# Nanobody mutations against an MmcQ/YjbR family protein

A loop glutamate, set beside two valines, marks this site on an MmcQ/YjbR family DNA-binding protein from Sutterellaceae. The site also includes an acidic loop and several hydrophobic side chains. All structures and outcomes described here are computed predictions, and none comes from an experiment.

Target sequence: MIREDFFRMILDRFGIEPDYPFAGDFVTAVFRRKDNLKWFAIVMSVDAKKLKIGEYGELDIVNLKCTDEDREALSQTEVVLPAYHMNKKRWLSVILDEQEDFDEKLSELVQKSFNLTASQKKKSKLKTQSVVR

Starting nanobody sequence: QLQLVETGGGLVKPGGSLRLSCVVSGFLVMLYARAWVRQAPGKELEWVSDISQRFGDIYYADSVKGRFTISTDNAKNTLYLQMSSLKPEDTAVYYCARRRLGEPGDYAYWGQGTQVTVSS

Modelled complex:
């Protein structure tokens, strides 16, 4: 799944368009939940040397929030890396390339990242939370 | 658009050497694990060697260990198998293959193969 297909998949599944929160940077795309504005996917272009996978030039990756179980289970998967620039305990990186044999798993990981960024039982309190300034 | 194309096969005398090449398009050889697999006439597929550059892993079947060397040229997106001390038992069609992600020992994509014949 390449970058463009990933953006289409996010739009189709969640109705969410990319945000470009960094001034002058229109390559780093952030996908945020509409309800709480948390980031659940960050698409970047990174030099392969910085990813420690040899010389090639720029590669597209997506950072996704993950569980320890998925991070461990996927640690020997060629397209899955320790998170680039994100907390490596809570995130992982997936290479976005022309290969399709990981697409189903990538979609599952995106859904998990979306679910992990959901607000907790927000209705259990706190009308009072809305008045704190 | 994913293609693997093997070349370099031929007829060689016992004790001789050949270098097989696999030119790849549609994926990066430095990223994905790849293998050489062979099939002798009337026999089942036999795994020969594999390489994963990302994890620094190279493995050989016991039948070829010490005689065959797997390597890559990332700039040419090419996988090699250097075969030395060839035996009649090495006669086979040699295939270049890419492993299916998340399924150890499952090769999803194959070339058409190149024939190696070791005969007096």

Numbering runs sequentially along each chain, without an antibody scheme. All mutations are in the nanobody, whose binding loops are CDR1, CDR2 and CDR3. Each trial is made from, and compared with, the baseline: the best design so far.

Trial 1. Q: What does Y32F do in CDR1? A: It is predicted to be deleterious. Tyr32 rests against the target's Val79, Asp97 and Gln99 and hydrogen-bonds to Asp97. Phenylalanine keeps the ring but lacks the hydroxyl, so losing that bond is a likely cause, although the variant cannot be placed reliably on the target.

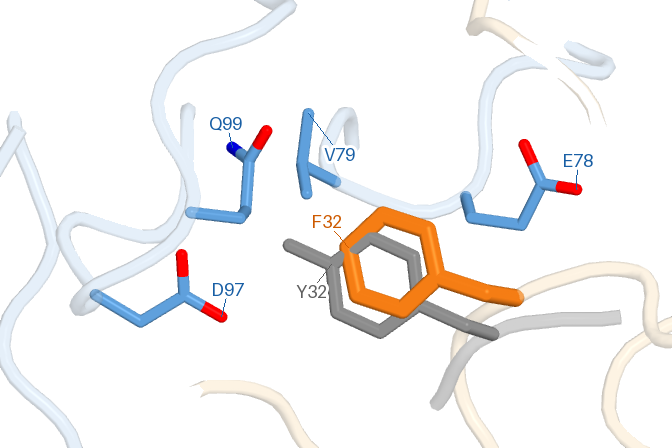
Y32F is shown with the old side chain in gray, the new one in orange, and target Glu78, Val79, Asp97 and Gln99 in blue. The close-ups each come from a single predicted structure, whose polar contacts are dashed; some don't hold up in repeat predictions, and the text doesn't count them.

Trial 2. Q: How does L28D, also in CDR1, fare? A: Predicted binding is reduced. Leu28 lies against the target's Tyr56 and Leu59. The variant's binding geometry is uncertain, but a charged aspartate probably suits these largely nonpolar neighbours poorly.

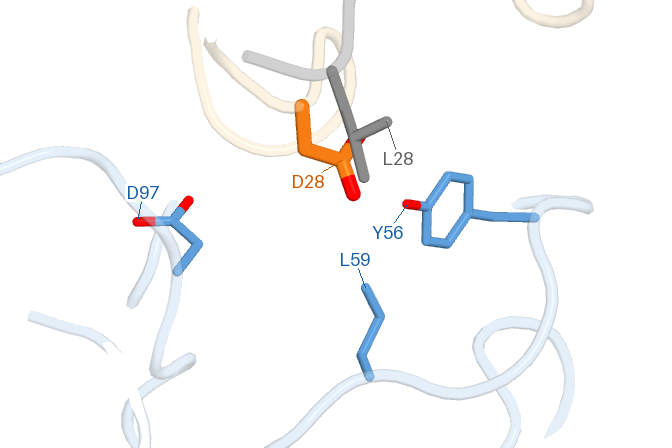
L28D is shown with target Tyr56, Leu59 and Asp97.

Trial 3. Q: What is the effect of F55T in CDR2? A: It scores below the baseline. Phe55 covers the target's Gln76, Thr77 and Glu78. No dependable model of the new complex emerges, but threonine may be too small to cover the same stretch.

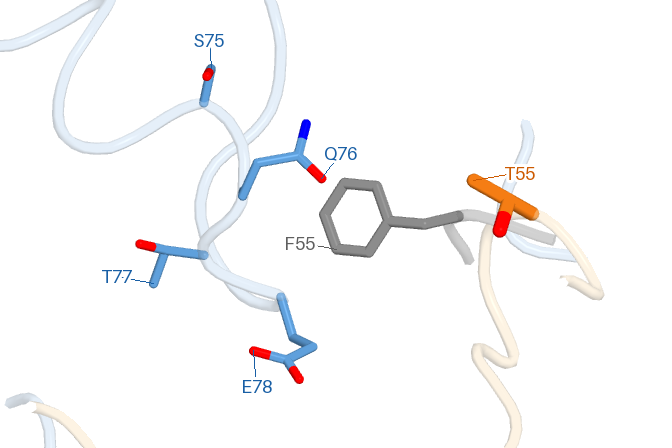
F55T is shown with target Ser75, Gln76, Thr77 and Glu78.

Trial 4. Q: What follows from L31K in CDR1? A: It is expected to hurt. Leu31 makes a hydrophobic contact with the target's Ile95. Where lysine would sit is unclear, though burying its charge there would plausibly be costly.

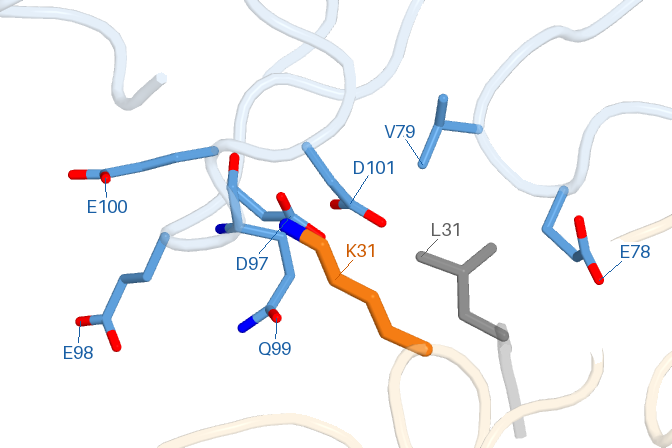
L31K is shown with target Glu78, Val79 and Asp97 through Asp101.

Trial 5. Q: How does G102D in CDR3 compare? A: Predicted binding is improved, and the variant becomes the baseline. Gly102 has no consistent partner, whereas the new aspartate lies against the target's Asp101 and Phe102. The added contact may outweigh the repulsion expected between two nearby acids. Replacing glycine could also stiffen the loop.

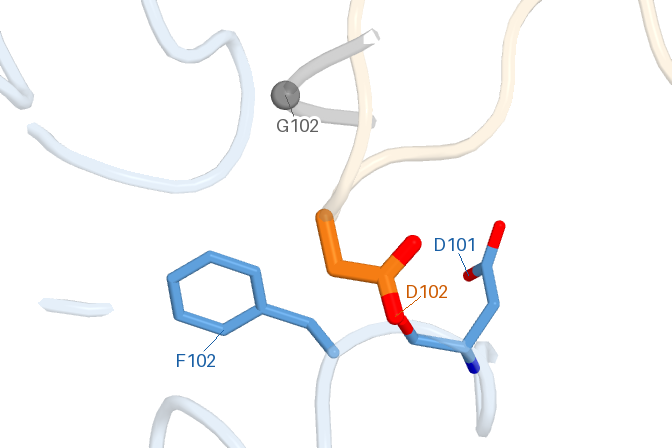
G102D is shown with target Asp101 and Phe102.

Trial 6. Q: What do F27M in CDR1 and S52R in CDR2 do together? A: The predicted effect is positive, and both are carried forward. Phe27 only grazes the target's Gln99, and Met27 has no lasting contact. Ser52 brushes the target's Glu78, while the longer Arg52 forms a salt bridge with it and hydrogen-bonds to the backbone of target Gln76. Arginine suits this acidic spot chemically, but neither mutation is tested alone, so the credit belongs to the pair.

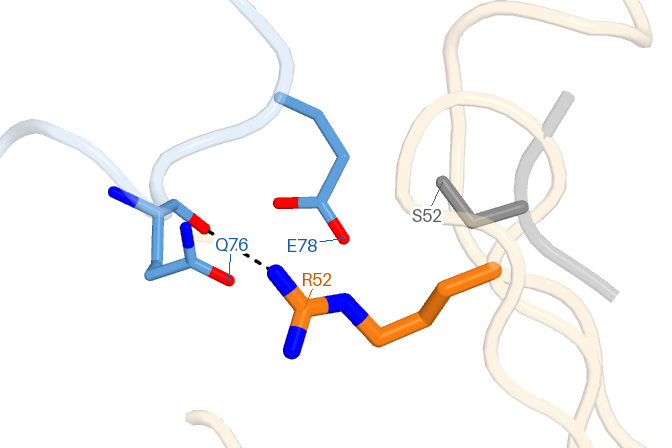
S52R is shown with target Gln76 and Glu78.

Trial 7. Q: What happens with L31R in CDR1 plus Y109R in CDR3? A: The pair scores far below the baseline. Leu31 touches the target's Ile95, and Tyr109 only just reaches its Gln99. The variant has no trustworthy placement. A charge at position 31 may be unwelcome, as with lysine, but this trial cannot separate the mutations.

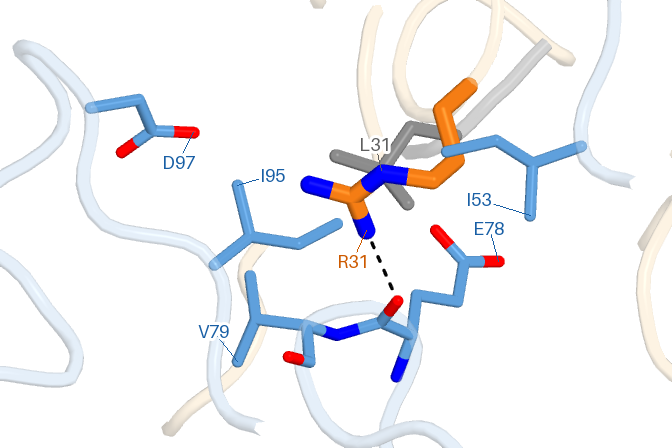
L31R is shown with target Ile53, Glu78, Val79, Ile95 and Asp97.

Trial 8. Q: What does L101K do in CDR3? A: Predicted binding is greatly reduced. Leu101 nestles among the target's Glu78, Val79, Asp101 and Phe102, and its backbone hydrogen-bonds to that aspartate. Lysine keeps only a faint touch on target Phe102, and the binder's Asp102 also loses contact with target Asp101. Despite the surrounding acids, the position appears to need nonpolar packing.

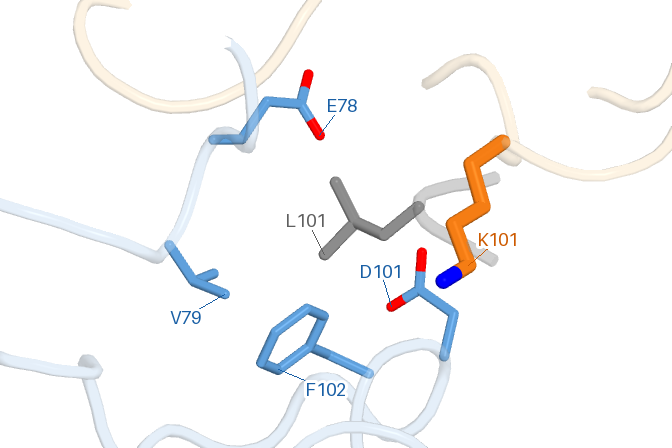
L101K is shown with target Glu78, Val79, Asp101 and Phe102.

Trial 9. Q: How does R100Y in CDR3 fare? A: It is predicted to be strongly deleterious. Arg100 makes only marginal contact with the target's Asp101, and the variant's position is unresolved, so the contacts do not explain so large an effect. Losing a positive charge near an acidic loop is one possibility.

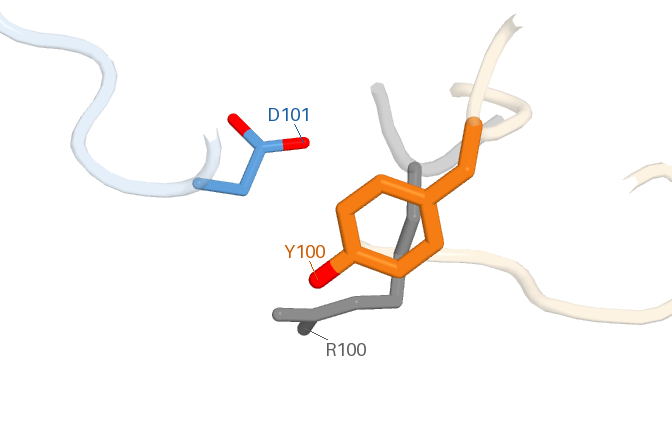
R100Y is shown with target Asp101.

Trial 10. Q: What does Y109R in CDR3 do alone? A: It is predicted to be neutral, and the baseline stands. The tyrosine's light touch on target Gln99 disappears, and arginine finds no steady partner. The binder's Arg54 also loses contact with target Leu81. This result points to L31R as the likely main cause of the drop in trial 7.

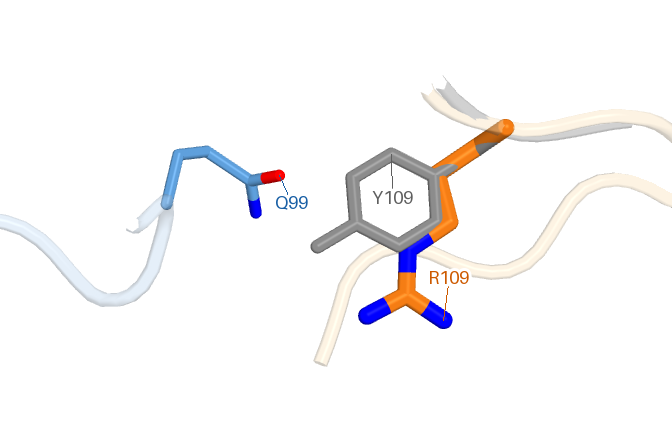
Y109R is shown with target Gln99.

Trial 11. Q: What comes of R54N in CDR2 with L101M in CDR3? A: The predicted effect is strongly negative. Arg54 hydrogen-bonds to the target backbone at Thr77, Glu78 and Val80 and leans on its Leu81, while Leu101 holds the contacts described in trial 8. Asparagine may be too short, and methionine may fit less snugly. With two mutations and no reliable structure, the loss cannot be apportioned.

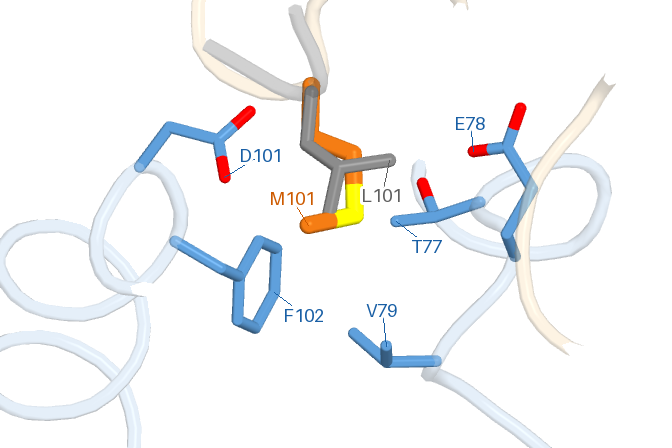
L101M is shown with target Thr77, Glu78, Val79, Asp101 and Phe102.

Trial 12. Q: How does L31I in CDR1 compare? A: Predicted binding is essentially unchanged, so leucine stays. Isoleucine keeps the contact with the target's Ile95 and adds its Ile53, Glu78 and Val79, while the binder's Arg52 loses its salt bridge to target Glu78. A hydrophobic side chain of the same size seems acceptable, and the gains and loss may cancel.

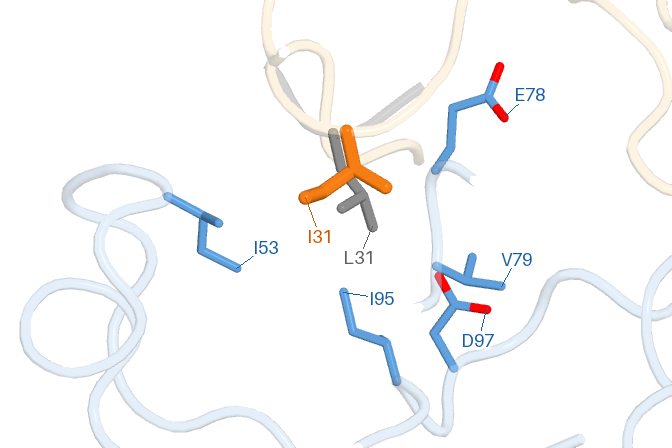
L31I is shown with target Ile53, Glu78, Val79, Ile95 and Asp97.

Trial 13. Q: What is the effect of R54I in CDR2? A: It is expected to hurt badly. Isoleucine touches the target's Glu78, but its side chain cannot replace arginine's hydrogen bonds to the target backbone, which probably explains the loss. CDR1 contacts also shift: Leu28 trades target Tyr56 for Asp97, Met30 leaves target Tyr56, Leu31 trades target Ile95 for Tyr56, and Tyr32 gains target Glu78.

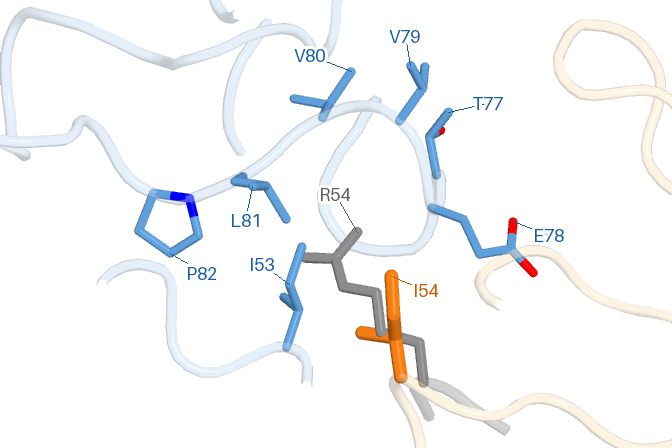
R54I is shown with target Ile53 and Thr77 through Pro82.

Trial 14. Q: What follows from G26F in CDR1? A: It scores far above the baseline and is carried forward. Gly26 scarcely meets the target's Gln99, whereas the phenylalanine ring lies against its Glu98. Met27 and Leu31 gain target Tyr56 and Leu28 gains target Asp97, while Met30 leaves target Tyr56 and Leu31 leaves target Ile95. Both the added surface and the resettled loop may contribute, though similar shifts accompany R54I and evidently do not guarantee a gain.

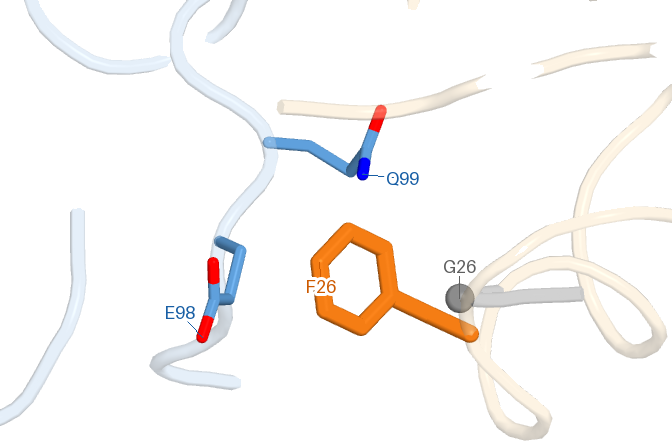
G26F is shown with target Glu98 and Gln99.

Trial 15. Q: What does Y32N do in CDR1? A: Predicted binding is sharply reduced. Tyr32 now spans the target's Glu78, Val79, Asp97 and Gln99, still hydrogen-bonding to Asp97. Asparagine offers only a hydrogen bond to target Gln99, and the binder's Asp102 loses target Phe102. Taken with Y32F, this suggests that both ring and hydroxyl matter.

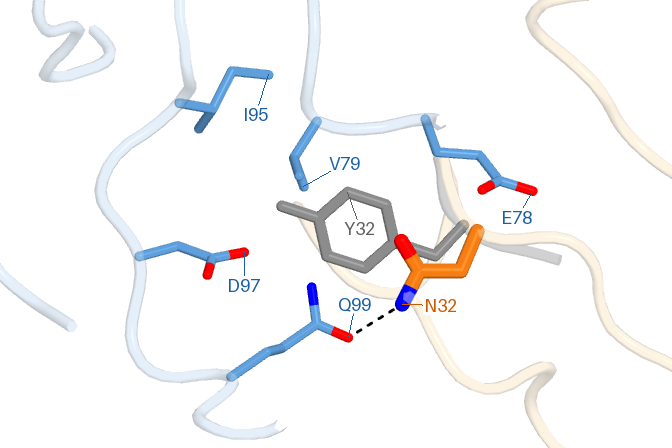
Y32N is shown with target Glu78, Val79, Ile95, Asp97 and Gln99.

Trial 16. Q: How does L31V in CDR1 fare? A: The predicted effect is negative. In this baseline, Leu31 touches the target's Ile53 and Tyr56. Valine meets the target's Ile53, Glu78, Val79 and Ile95 but misses Tyr56. Isoleucine has the same partners in trial 12 and is neutral, so valine's smaller size or the changed baseline may account for the difference.

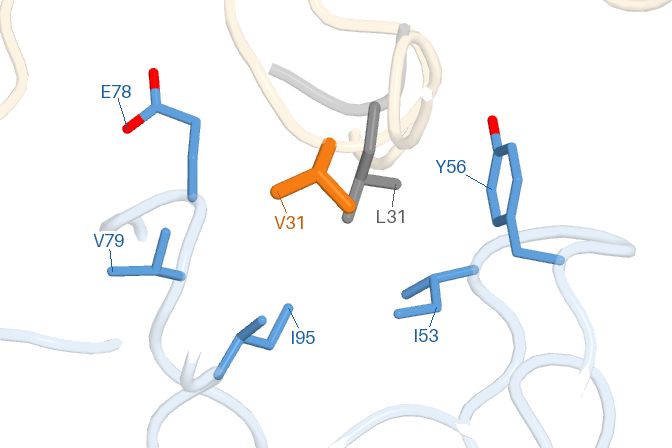
L31V is shown with target Ile53, Tyr56, Glu78, Val79 and Ile95.

Trial 17. Q: What happens with L31Y in CDR1 plus R54Y in CDR2? A: The pair is predicted to be highly deleterious. Tyr31 keeps the target's Ile53 and Tyr56, adds its Glu78 and Ile95, and hydrogen-bonds to the Glu78 backbone. Tyr54 touches the target's Ile53 and Leu81 but lacks arginine's backbone bonds. Elsewhere, Phe26 loses target Glu98, and Arg100 loses a hydrogen bond it now makes to the backbone of target Asp101. The drop is consistent with R54I, although neither tyrosine is tested alone.

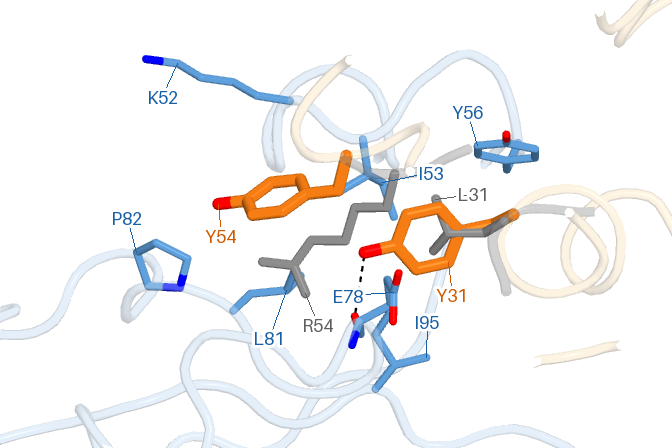
R54Y and L31Y are shown with target Ile53, Tyr56, Glu78, Leu81 and Ile95.

Trial 18. Q: How does R98L in CDR3 compare? A: It scores far below the baseline. Arg98 lies against and hydrogen-bonds to the target's Gln99, and forms a salt bridge with its Asp101. The variant cannot be positioned with confidence, but leucine's inability to make either polar interaction is a likely cause.

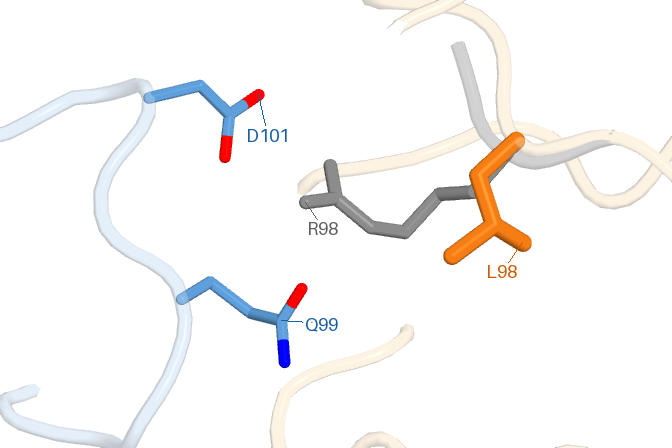
R98L is shown with target Gln99 and Asp101.

The best design overall is the variant from trial 14, carrying G26F, F27M, S52R and G102D. Its predicted binding is far better than that of the starting nanobody, and its interface is modelled with confidence.

Final nanobody sequence: QLQLVETGGGLVKPGGSLRLSCVVSFMLVMLYARAWVRQAPGKELEWVSDIRQRFGDIYYADSVKGRFTISTDNAKNTLYLQMSSLKPEDTAVYYCARRRLDEPGDYAYWGQGTQVTVSS

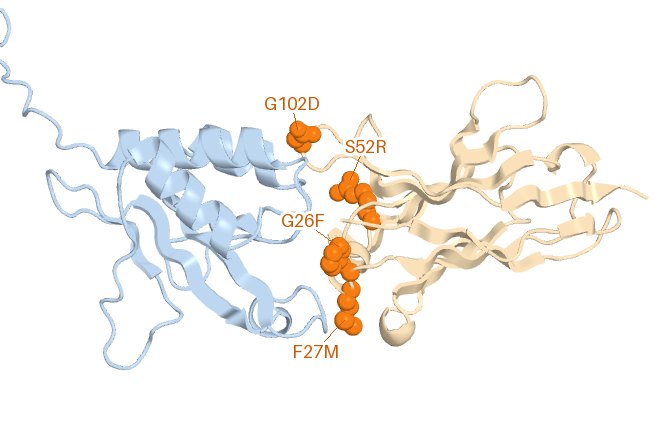
The whole final complex is shown with the target in pale blue, the binder in pale orange, and side chains that differ from the start as orange spheres.

The predictions favor a binder that engages this target with all three loops. In CDR1, they favor phenylalanine at 26 against target Glu98, hydrophobic side chains of leucine's size at 28 and 31 near target Tyr56, and tyrosine at 32 to bond with target Asp97. In CDR2, they favor arginine at 54 to reach the backbone around target Glu78, with an aromatic ring at 55 covering the same stretch. Arginine at 52 is supported in combination with methionine at 27. In CDR3, they favor arginines at 98 and 100 near target Asp101, with leucine at 101 and aspartate at 102 against target Phe102.

The changes to avoid are those that put a charge on the hydrophobic positions 28, 31 or 101, trim the aromatic side chains at 32 or 55, or remove the arginines at 54, 98 or 100. Although the site is acidic, the predictions favor positive charge mainly where it can reach a specific acid or backbone carbonyl.